Q: The target is a DUF4376 domain-containing protein from Pasteurellaceae.

Target sequence: MTIYFKDGGFYQSDNGGFVPDGAVIVKNDDYILLIEGQASGKQIITNNNGYPVLIDPRPSPYHTLNGIQWEINKEQKAAKKAEEISKVRDKINALRDKKNSTGVYVESLGKWFDNNEPAYQNLLGFKASIDLIGDTKTAWICADNSVMPNFGKSELTAVIAKIMQDKTANVQNALVHKMALEHTDNPEEYDYSTGWTKTYEDYIKEQQDEK

Starting minibinder sequence: GVEEVLEGTDSEAVRVYKRLVKEFEEAETVLERLKVVGKINQLLNELTNIDKMEAFDLGFEIAEILYEAEDDDEEAKEEAKELLEEIAEIVKGE

Structure prediction before any mutation:
């Protein structure tokens, strides 16, 4: 049995059928491989010599066919990587913002304090009161809901200083991660989990894991 | 070098910092060196008796130098090593 191929079609002369002019002969063993490959999800294309060959399906929308090989151009590869970097940058920013709002530990006071935006505004409001009428004392609610009595100017100063210190550290750490992210071959696998300040959430999780 | 700055001191912070500096010196890529800066930041966050703001500023300066450098830029690595010595002085005061 002789199998012929032209322009995506297979033809058999042995059955008295039509064979187009310029068709190439396909060996029976090769014909079987082509049909089995096509059934398994591969594609049959015509090579430069007019013969049928198997190729994989298009790997992604960014690939173009060059001869019998799929290629991705430099511009599309760069665009894909830039999009991945942008997504990881957003995750780094979100983690920075979380680290900057989920509690700080003030060593001199031995307590955790809230540092979300409303909490920081309350601290600034108390500072304004002290500036206006002098060092006054108040009860302050710590992150664990305990109450610190006699919270005044020195305590306020320590809390604000720690909030600013931790915020600076986390902003700088995020920038270092973004710098490193630009140097990775695989942005989606970049590990940005290190270098952050410890938060009240981290402390609570550590207590649970120790039990 | 950093070893000379830390001579005669032995705390957990100093021991960890010496290990990180060795990791920095052995790194072959900018990416690896920037990761070490992140680990140094982690160490600095855990210290209580140092000028953290100065140490963080030095660490960030190291990262800026490395970010624009090539993997084999010996001048950038030497500039970073000088700043690592300055951080060592701060860690030593722990």
């Amino acid at each position: 049995m002789t199998i012929y191929f032209k322009d995506g079609g297979f033809y058999q002369s042995d059955n008295g059928g039509f064979v187009p002019d310029g068709a190439v002969i396909v060996k029976n063993d090769d014909y079987i491989l082509l049909i089995e490959g096509q059934a398994s999800g591969k594609q049959i294309i015509t090579n430069n010599n007019g013969y049928p060959v198997l190729i994989d399906p298009r790997p992604s929308p960014y690939h173009t066919l060059n001869g019998i090989q799929w290629e991705i151009n430099k511009e599309q590869k760069a665009a894909k990587k830039a999009e991945e970097i942008s997504k990881v940058r957003d995750k780094i920013n979100a983690l920075r913002d979380k680290k900057n709002s989920t509690g700080v530990y003030v060593e001199s006071l031995g307590k955790w304090f809230d540092n979300n935006e409303p909490a920081y505004q309350n601290l600034l409001g108390f500072k304004a009161s002290i500036d206006l009428i002098g060092d006054t004392k108040t009860a302050w609610i710590c992150a664990d809901n305990s109450v610190m009595p006699n919270f005044g100017k020195s305590e306020l100063t320590a809390v604000i200083a720690k909030i600013m210190q931790d915020k600076t550290a986390n902003v700088q750490n995020a920038l270092v991660h973004k710098m490193a992210l630009e140097h990775t071959d695989n942005p989606e696998e970049y590990d940005y989990s290190t270098g952050w300040t410890k938060t009240y959430e981290d402390y609570i999780k550590e207590q649970q894991d120790e039990k | 070098g950093v070893e000379e700055v830390l001579e005669g001191t032995d705390s957990e912070a100093v021991r960890v910092y010496k290990r990180l500096v060795k990791e920095f010196e052995e790194a072959e890529t900018v990416l690896e060196r920037l990761k070490v800066v992140g680990k140094i930041n982690q160490l600095l966050n855990e210290l209580t008796n140092i000028d953290k703001m100065e140490a963080f500023d030095l660490g960030f300066e190291i990262a800026e130098i490395l970010y624009e450098a090539e993997d084999d830029d010996e001048e950038a690595k030497e500039e970073a090593k000088e700043l690592l010595e300055e951080i060592a002085e701060i860690v030593k005061g722990e």

A: All structures and binding effects here are computed estimates, untested by experiment.

Q: What does Ala63Val do in the binder's helix 4?

A: It is predicted to be very harmful. Ala63 rests against target Val176, and with valine no reliable binding arrangement emerges. The branched side chain may be too bulky there. The starting sequence remains the working design.

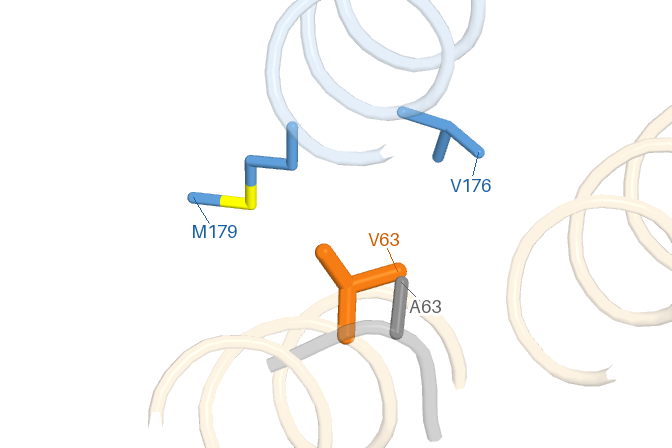
Ala63Val beside target Val176 and Met179, with the old side chain gray, the new one orange and target residues blue. These views use one predicted model apiece and draw its polar contacts as dashes; the description keeps to bonds found in a majority of the models.

Q: What about Phe56Leu, in the same helix?

A: Computed binding goes down sharply. Phe56 lies against target Ala169, whereas the leucine design cannot be placed with confidence. Leucine is also hydrophobic, so the flat ring's shape may matter.

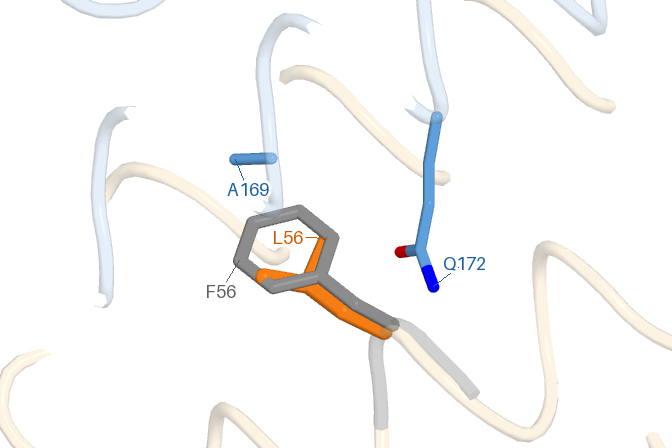
Phe56Leu overlaid on the earlier pose, with target Ala169 and Gln172.

Q: And Val37Arg, in helix 3?

A: The predicted effect is strongly negative. Val37 touches target Val176, and arginine leaves the complex uncertain. A long, charged side chain probably suits this nonpolar spot poorly.

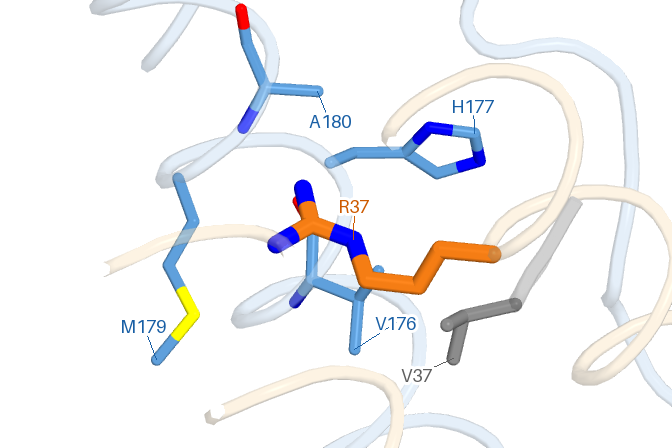
Val37Arg overlaid on the earlier pose, with target Val176, His177, Met179 and Ala180.

Q: How does Phe60Tyr fare in helix 4?

A: It is expected to enhance affinity and joins the working design. Both rings pack against target Leu175 and Met179. Tyrosine preserves that packing while adding a hydroxyl, though no new hydrogen bond appears to explain the gain.

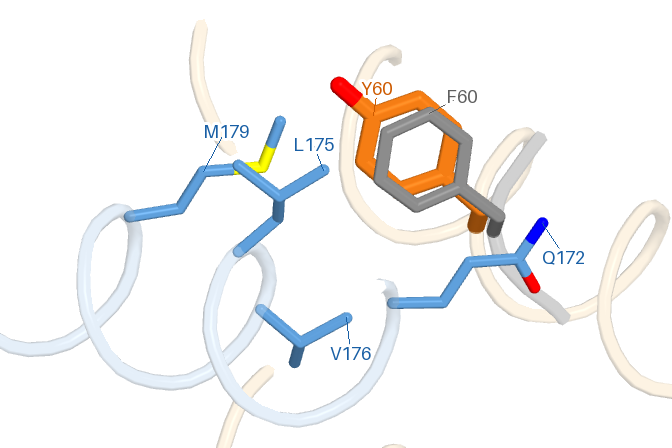
Phe60Tyr with target Gln172, Leu175, Val176 and Met179.

Q: What happens with Leu31Thr, in helix 3?

A: Computed binding falls steeply. Leu31 nestles against target Ala180, His183 and Thr184; threonine trades this for a hydrogen bond to the His183 backbone. Binder Lys35 gains contact with target Tyr190, but hydrogen bonds from binder Asn41 to target Asn173 and binder Asn45 to the target Trp196 backbone disappear. The new contacts apparently cannot compensate.

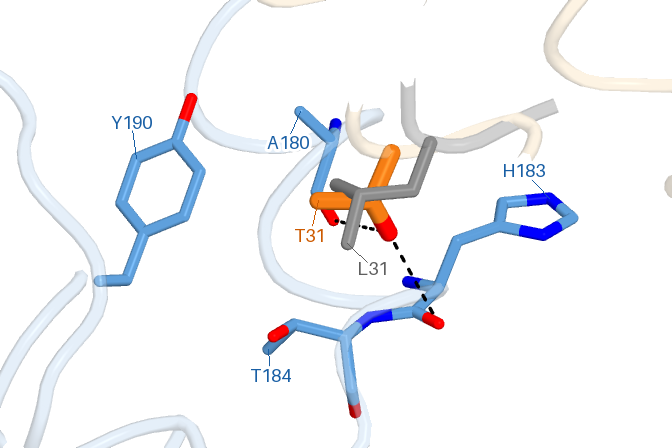
Leu31Thr with target Ala180, His183, Thr184 and Tyr190.

Q: And Gln42Lys, farther along that helix?

A: It is expected to reduce affinity greatly. Gln42 sits against target Gly195 and hydrogen-bonds to its backbone, while lysine only grazes it. The neutral amide seems better matched to this loop.

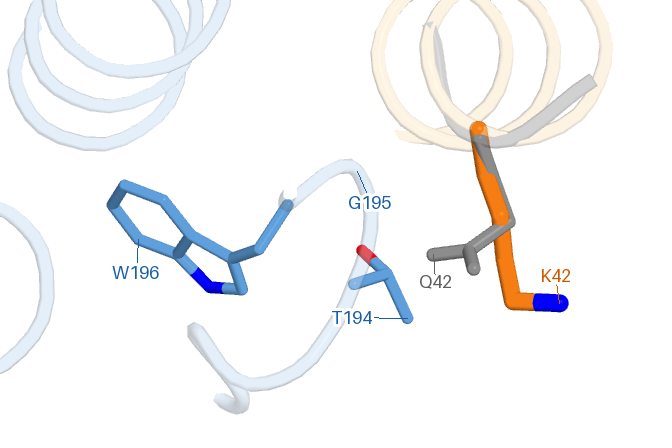
Gln42Lys with target Thr194, Gly195 and Trp196.

Q: What does Tyr67Phe do in helix 4?

A: It is predicted to be harmless, with no clear gain, so Tyr67 stays. Either ring contacts target Met179, Glu182 and His183, and the hydrogen bond from the binder's backbone to His183 persists. The hydroxyl looks dispensable.

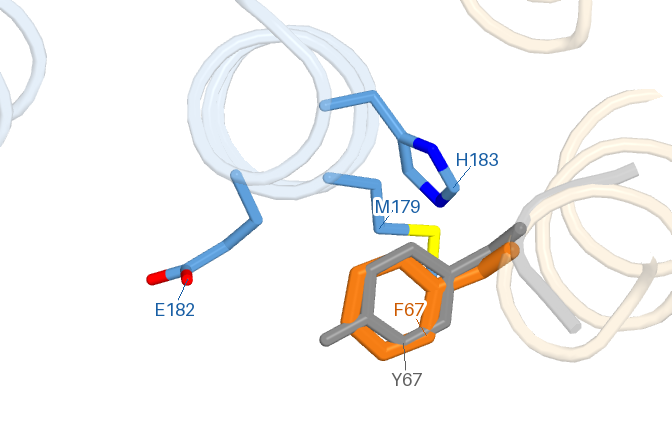
Tyr67Phe with target Met179, Glu182 and His183.

Q: How about Leu66Glu, next door?

A: The predicted effect is large and negative. Both residues merely brush target His183, but binder Asn41 loses its hydrogen bond to target Asn173, and binder Ala63 and Tyr67 lose packing against target Val176 and His183, respectively. The charge may disturb how the binder's helices sit together.

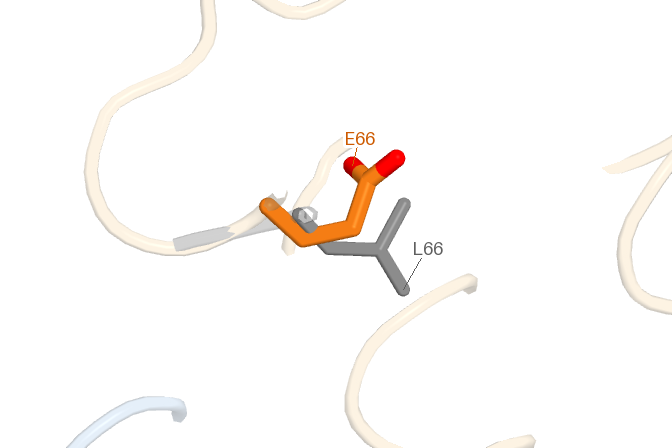
Leu66Glu, with no target residue near enough to draw.

Q: What comes of Leu31Ile?

A: It is predicted to be very harmful. Isoleucine keeps the contacts with target Ala180, His183 and Thr184 and adds Tyr190, so contacts do not explain the drop. Like threonine, it branches close to the backbone, which may suit this helical position poorly.

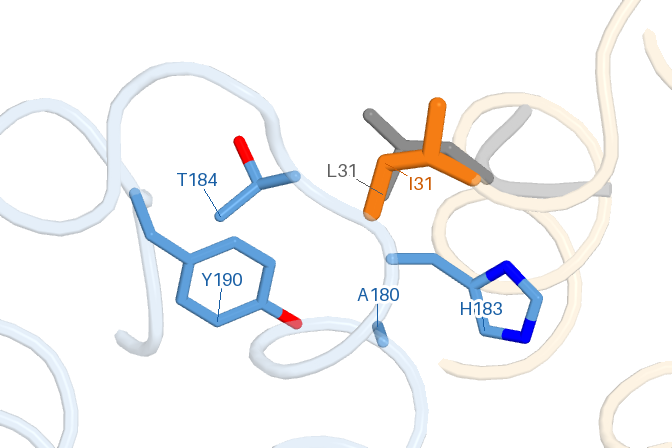
Leu31Ile with target Ala180, His183, Thr184 and Tyr190.

Q: And Phe56His?

A: Computed binding goes up, and the working design now carries Phe56His/Phe60Tyr. Histidine keeps the contact with target Ala169, although binder Met53 loses touch with target Thr168. Given the leucine result, this site may prefer a flat ring, with a smaller, more polar one fitting better.

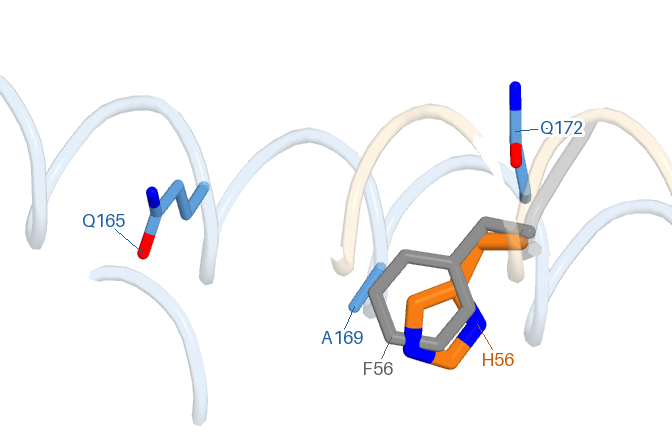
Phe56His with target Gln165, Ala169 and Gln172.

Q: What does Leu34Arg do in helix 3?

A: It is expected to reduce affinity severely. Leu34 packs against target Met179 and Ala180, and arginine yields no dependable pose. Burying a charge against these nonpolar residues is probably costly.

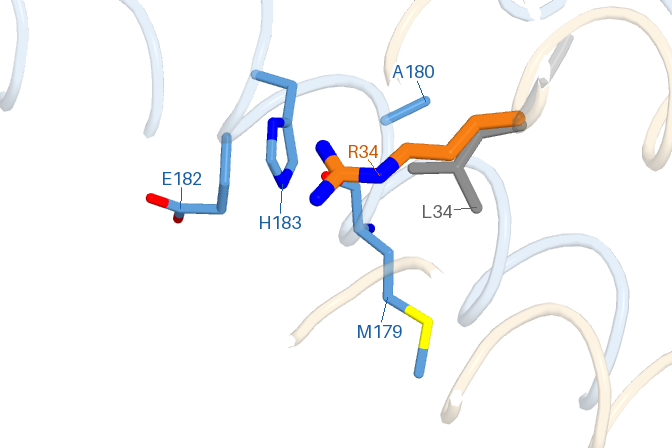
Leu34Arg overlaid on the earlier pose, with target Met179, Ala180, Glu182 and His183.

Q: How does Asn41Glu fare, also in helix 3?

A: The predicted effect is strongly negative. Asn41 hydrogen-bonds to target Asn173 in the working design. With glutamate the binder shifts, the new side chain just skims target Met164, and binder Val37 leaves target Val176. Extra length or charge could be responsible.

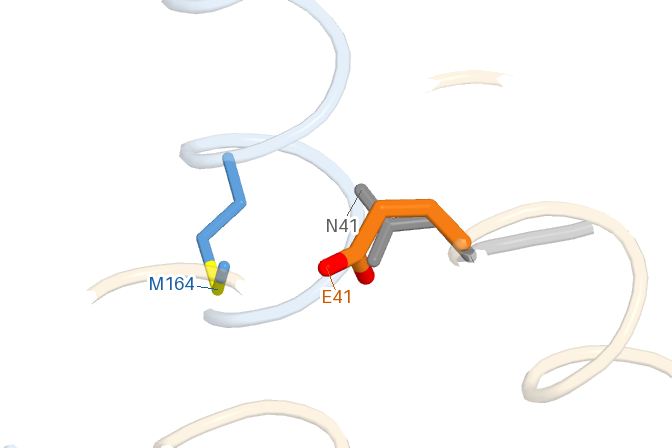
Asn41Glu with target Met164, the old binder overlaid on the new pose.

Q: What about Ala63Val with His56 and Tyr60 present?

A: Computed binding again drops sharply. Valine reaches target Met179 as well as Val176, but binder Leu34, Val37 and Tyr67 lose their packing against target Met179, Val176 and His183, respectively. The added bulk seems to prop the surfaces apart.

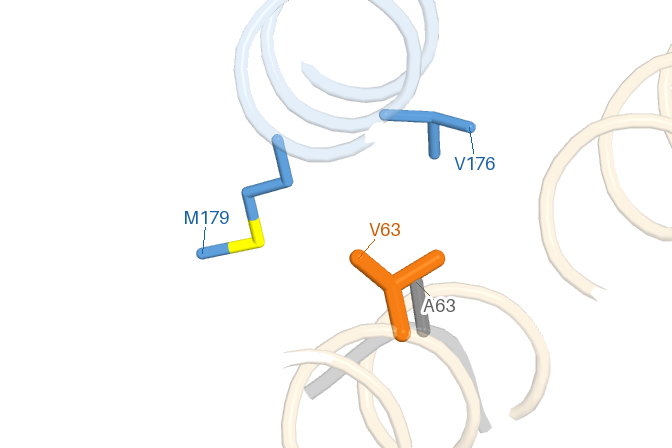
Ala63Val with target Val176 and Met179.

Q: And Tyr67Val?

A: It is predicted to be harmful. Valine retains contact with target Met179 and the backbone hydrogen bond to His183, but no longer packs against Glu182 or His183. Binder Met53 regains target Thr168. Since phenylalanine is tolerated, the ring's reach probably matters.

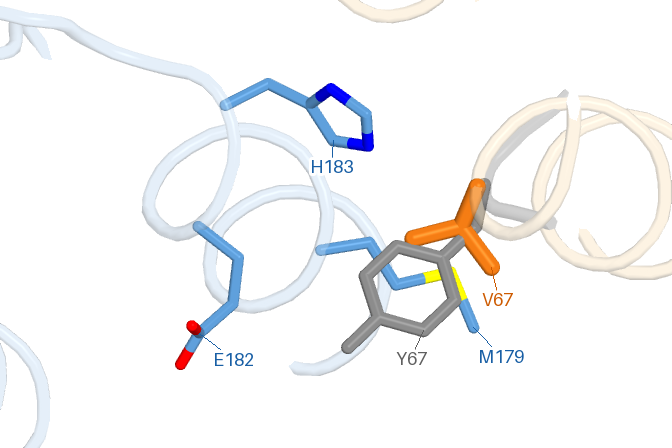
Tyr67Val with target Met179, Glu182 and His183.

Q: What happens with Leu34Asp?

A: Computed binding goes far down. Leucine's packing against target Met179 and Ala180 gives way to an uncertain complex. Together with arginine, this suggests that the patch rejects either charge.

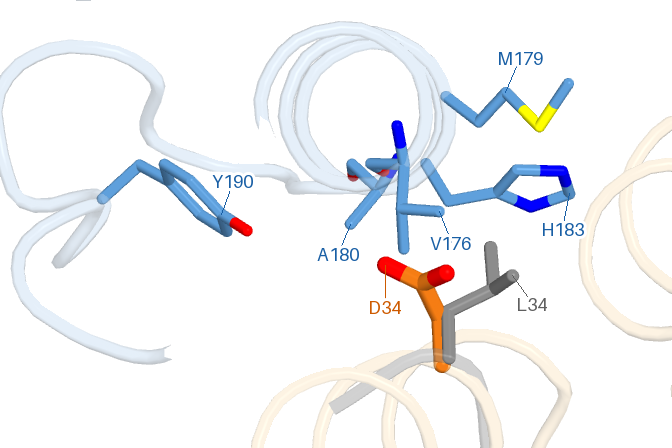
Leu34Asp overlaid on the earlier pose, with target Val176, Met179, Ala180, His183 and Tyr190.

Q: How about Lys92Arg, in helix 5?

A: The predicted effect is neutral, and Lys92 stays. Neither residue makes lasting contact with the target, and the mutation preserves the positive charge.

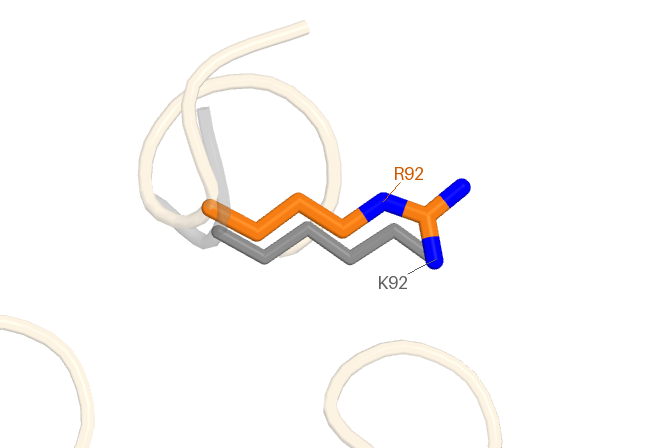
Lys92Arg, with no target residue near enough to draw.

Q: What does Gly59Ala do in helix 4?

A: It is predicted to be helpful and enters the working design. Neither residue steadily touches the target, but binder Met53 recovers its contact with target Thr168. Alanine favors helices more than glycine does, so it may steady the segment bearing His56 and Tyr60.

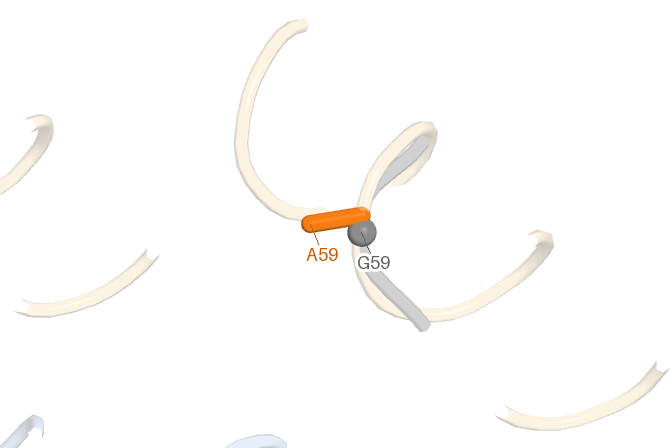
Gly59Ala, with no target residue near enough to draw.

Q: And Leu34Met?

A: Computed binding is about unchanged, so Leu34 stays. Methionine likewise covers target Met179 and Ala180. Binder Glu64 gains contact with target Met179, while binder Tyr67 loses packing against target His183. Another flexible, nonpolar side chain appears acceptable here.

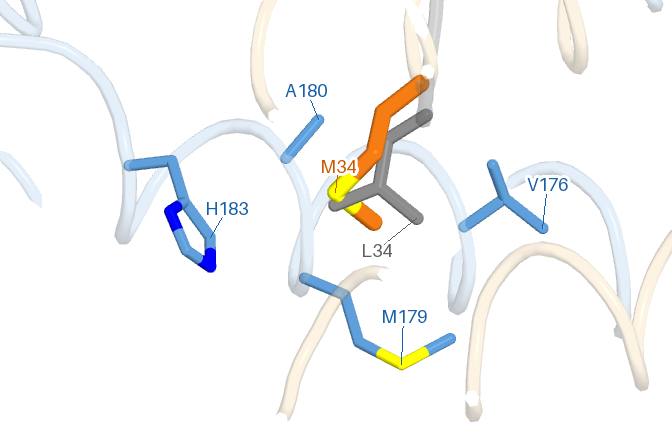
Leu34Met with target Val176, Met179, Ala180 and His183.

Q: Which design is best overall?

A: The Phe56His/Gly59Ala/Phe60Tyr design has a confidently modeled interface and is predicted to bind far better than the start.

Its sequence: GVEEVLEGTDSEAVRVYKRLVKEFEEAETVLERLKVVGKINQLLNELTNIDKMEAHDLAYEIAEILYEAEDDDEEAKEEAKELLEEIAEIVKGE

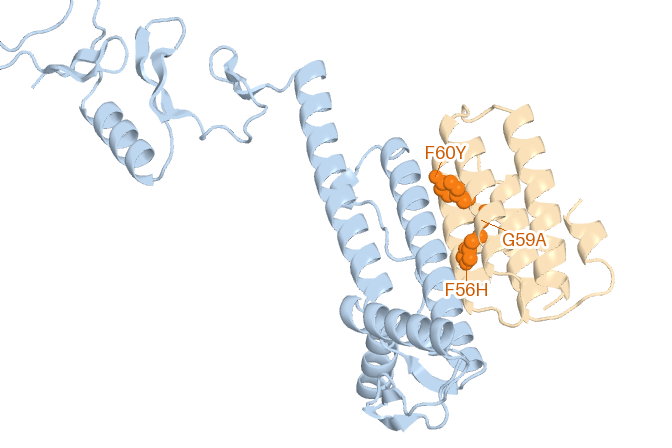
The final complex, with the target pale blue, the binder pale orange and the Phe56His/Gly59Ala/Phe60Tyr side chains as orange spheres.

Q: What does this target want from a binder?

A: The predictions favor close, largely nonpolar packing along the target helix from Ala169 to His183. On binder helix 3, that means leucine at 31, leucine or methionine at 34, and valine at 37. On helix 4, they favor rings at 56, 60 and 67: histidine, tyrosine, and either tyrosine or phenylalanine, respectively. Position 63 does best kept small, while Ala59 and Leu66 may support the interface indirectly.

Polar contacts complete the modeled site: binder Gln42 and Asn45 hydrogen-bond to the backbone of the target's Gly195–Trp196 loop, and binder Asp57 to target Gln172.

In the binder, the predictions argue against charge at 34, arginine at 37, glutamate at 41 or 66, lysine at 42, branching near the backbone at 31 or 63, and removing the ring at 56 or 67.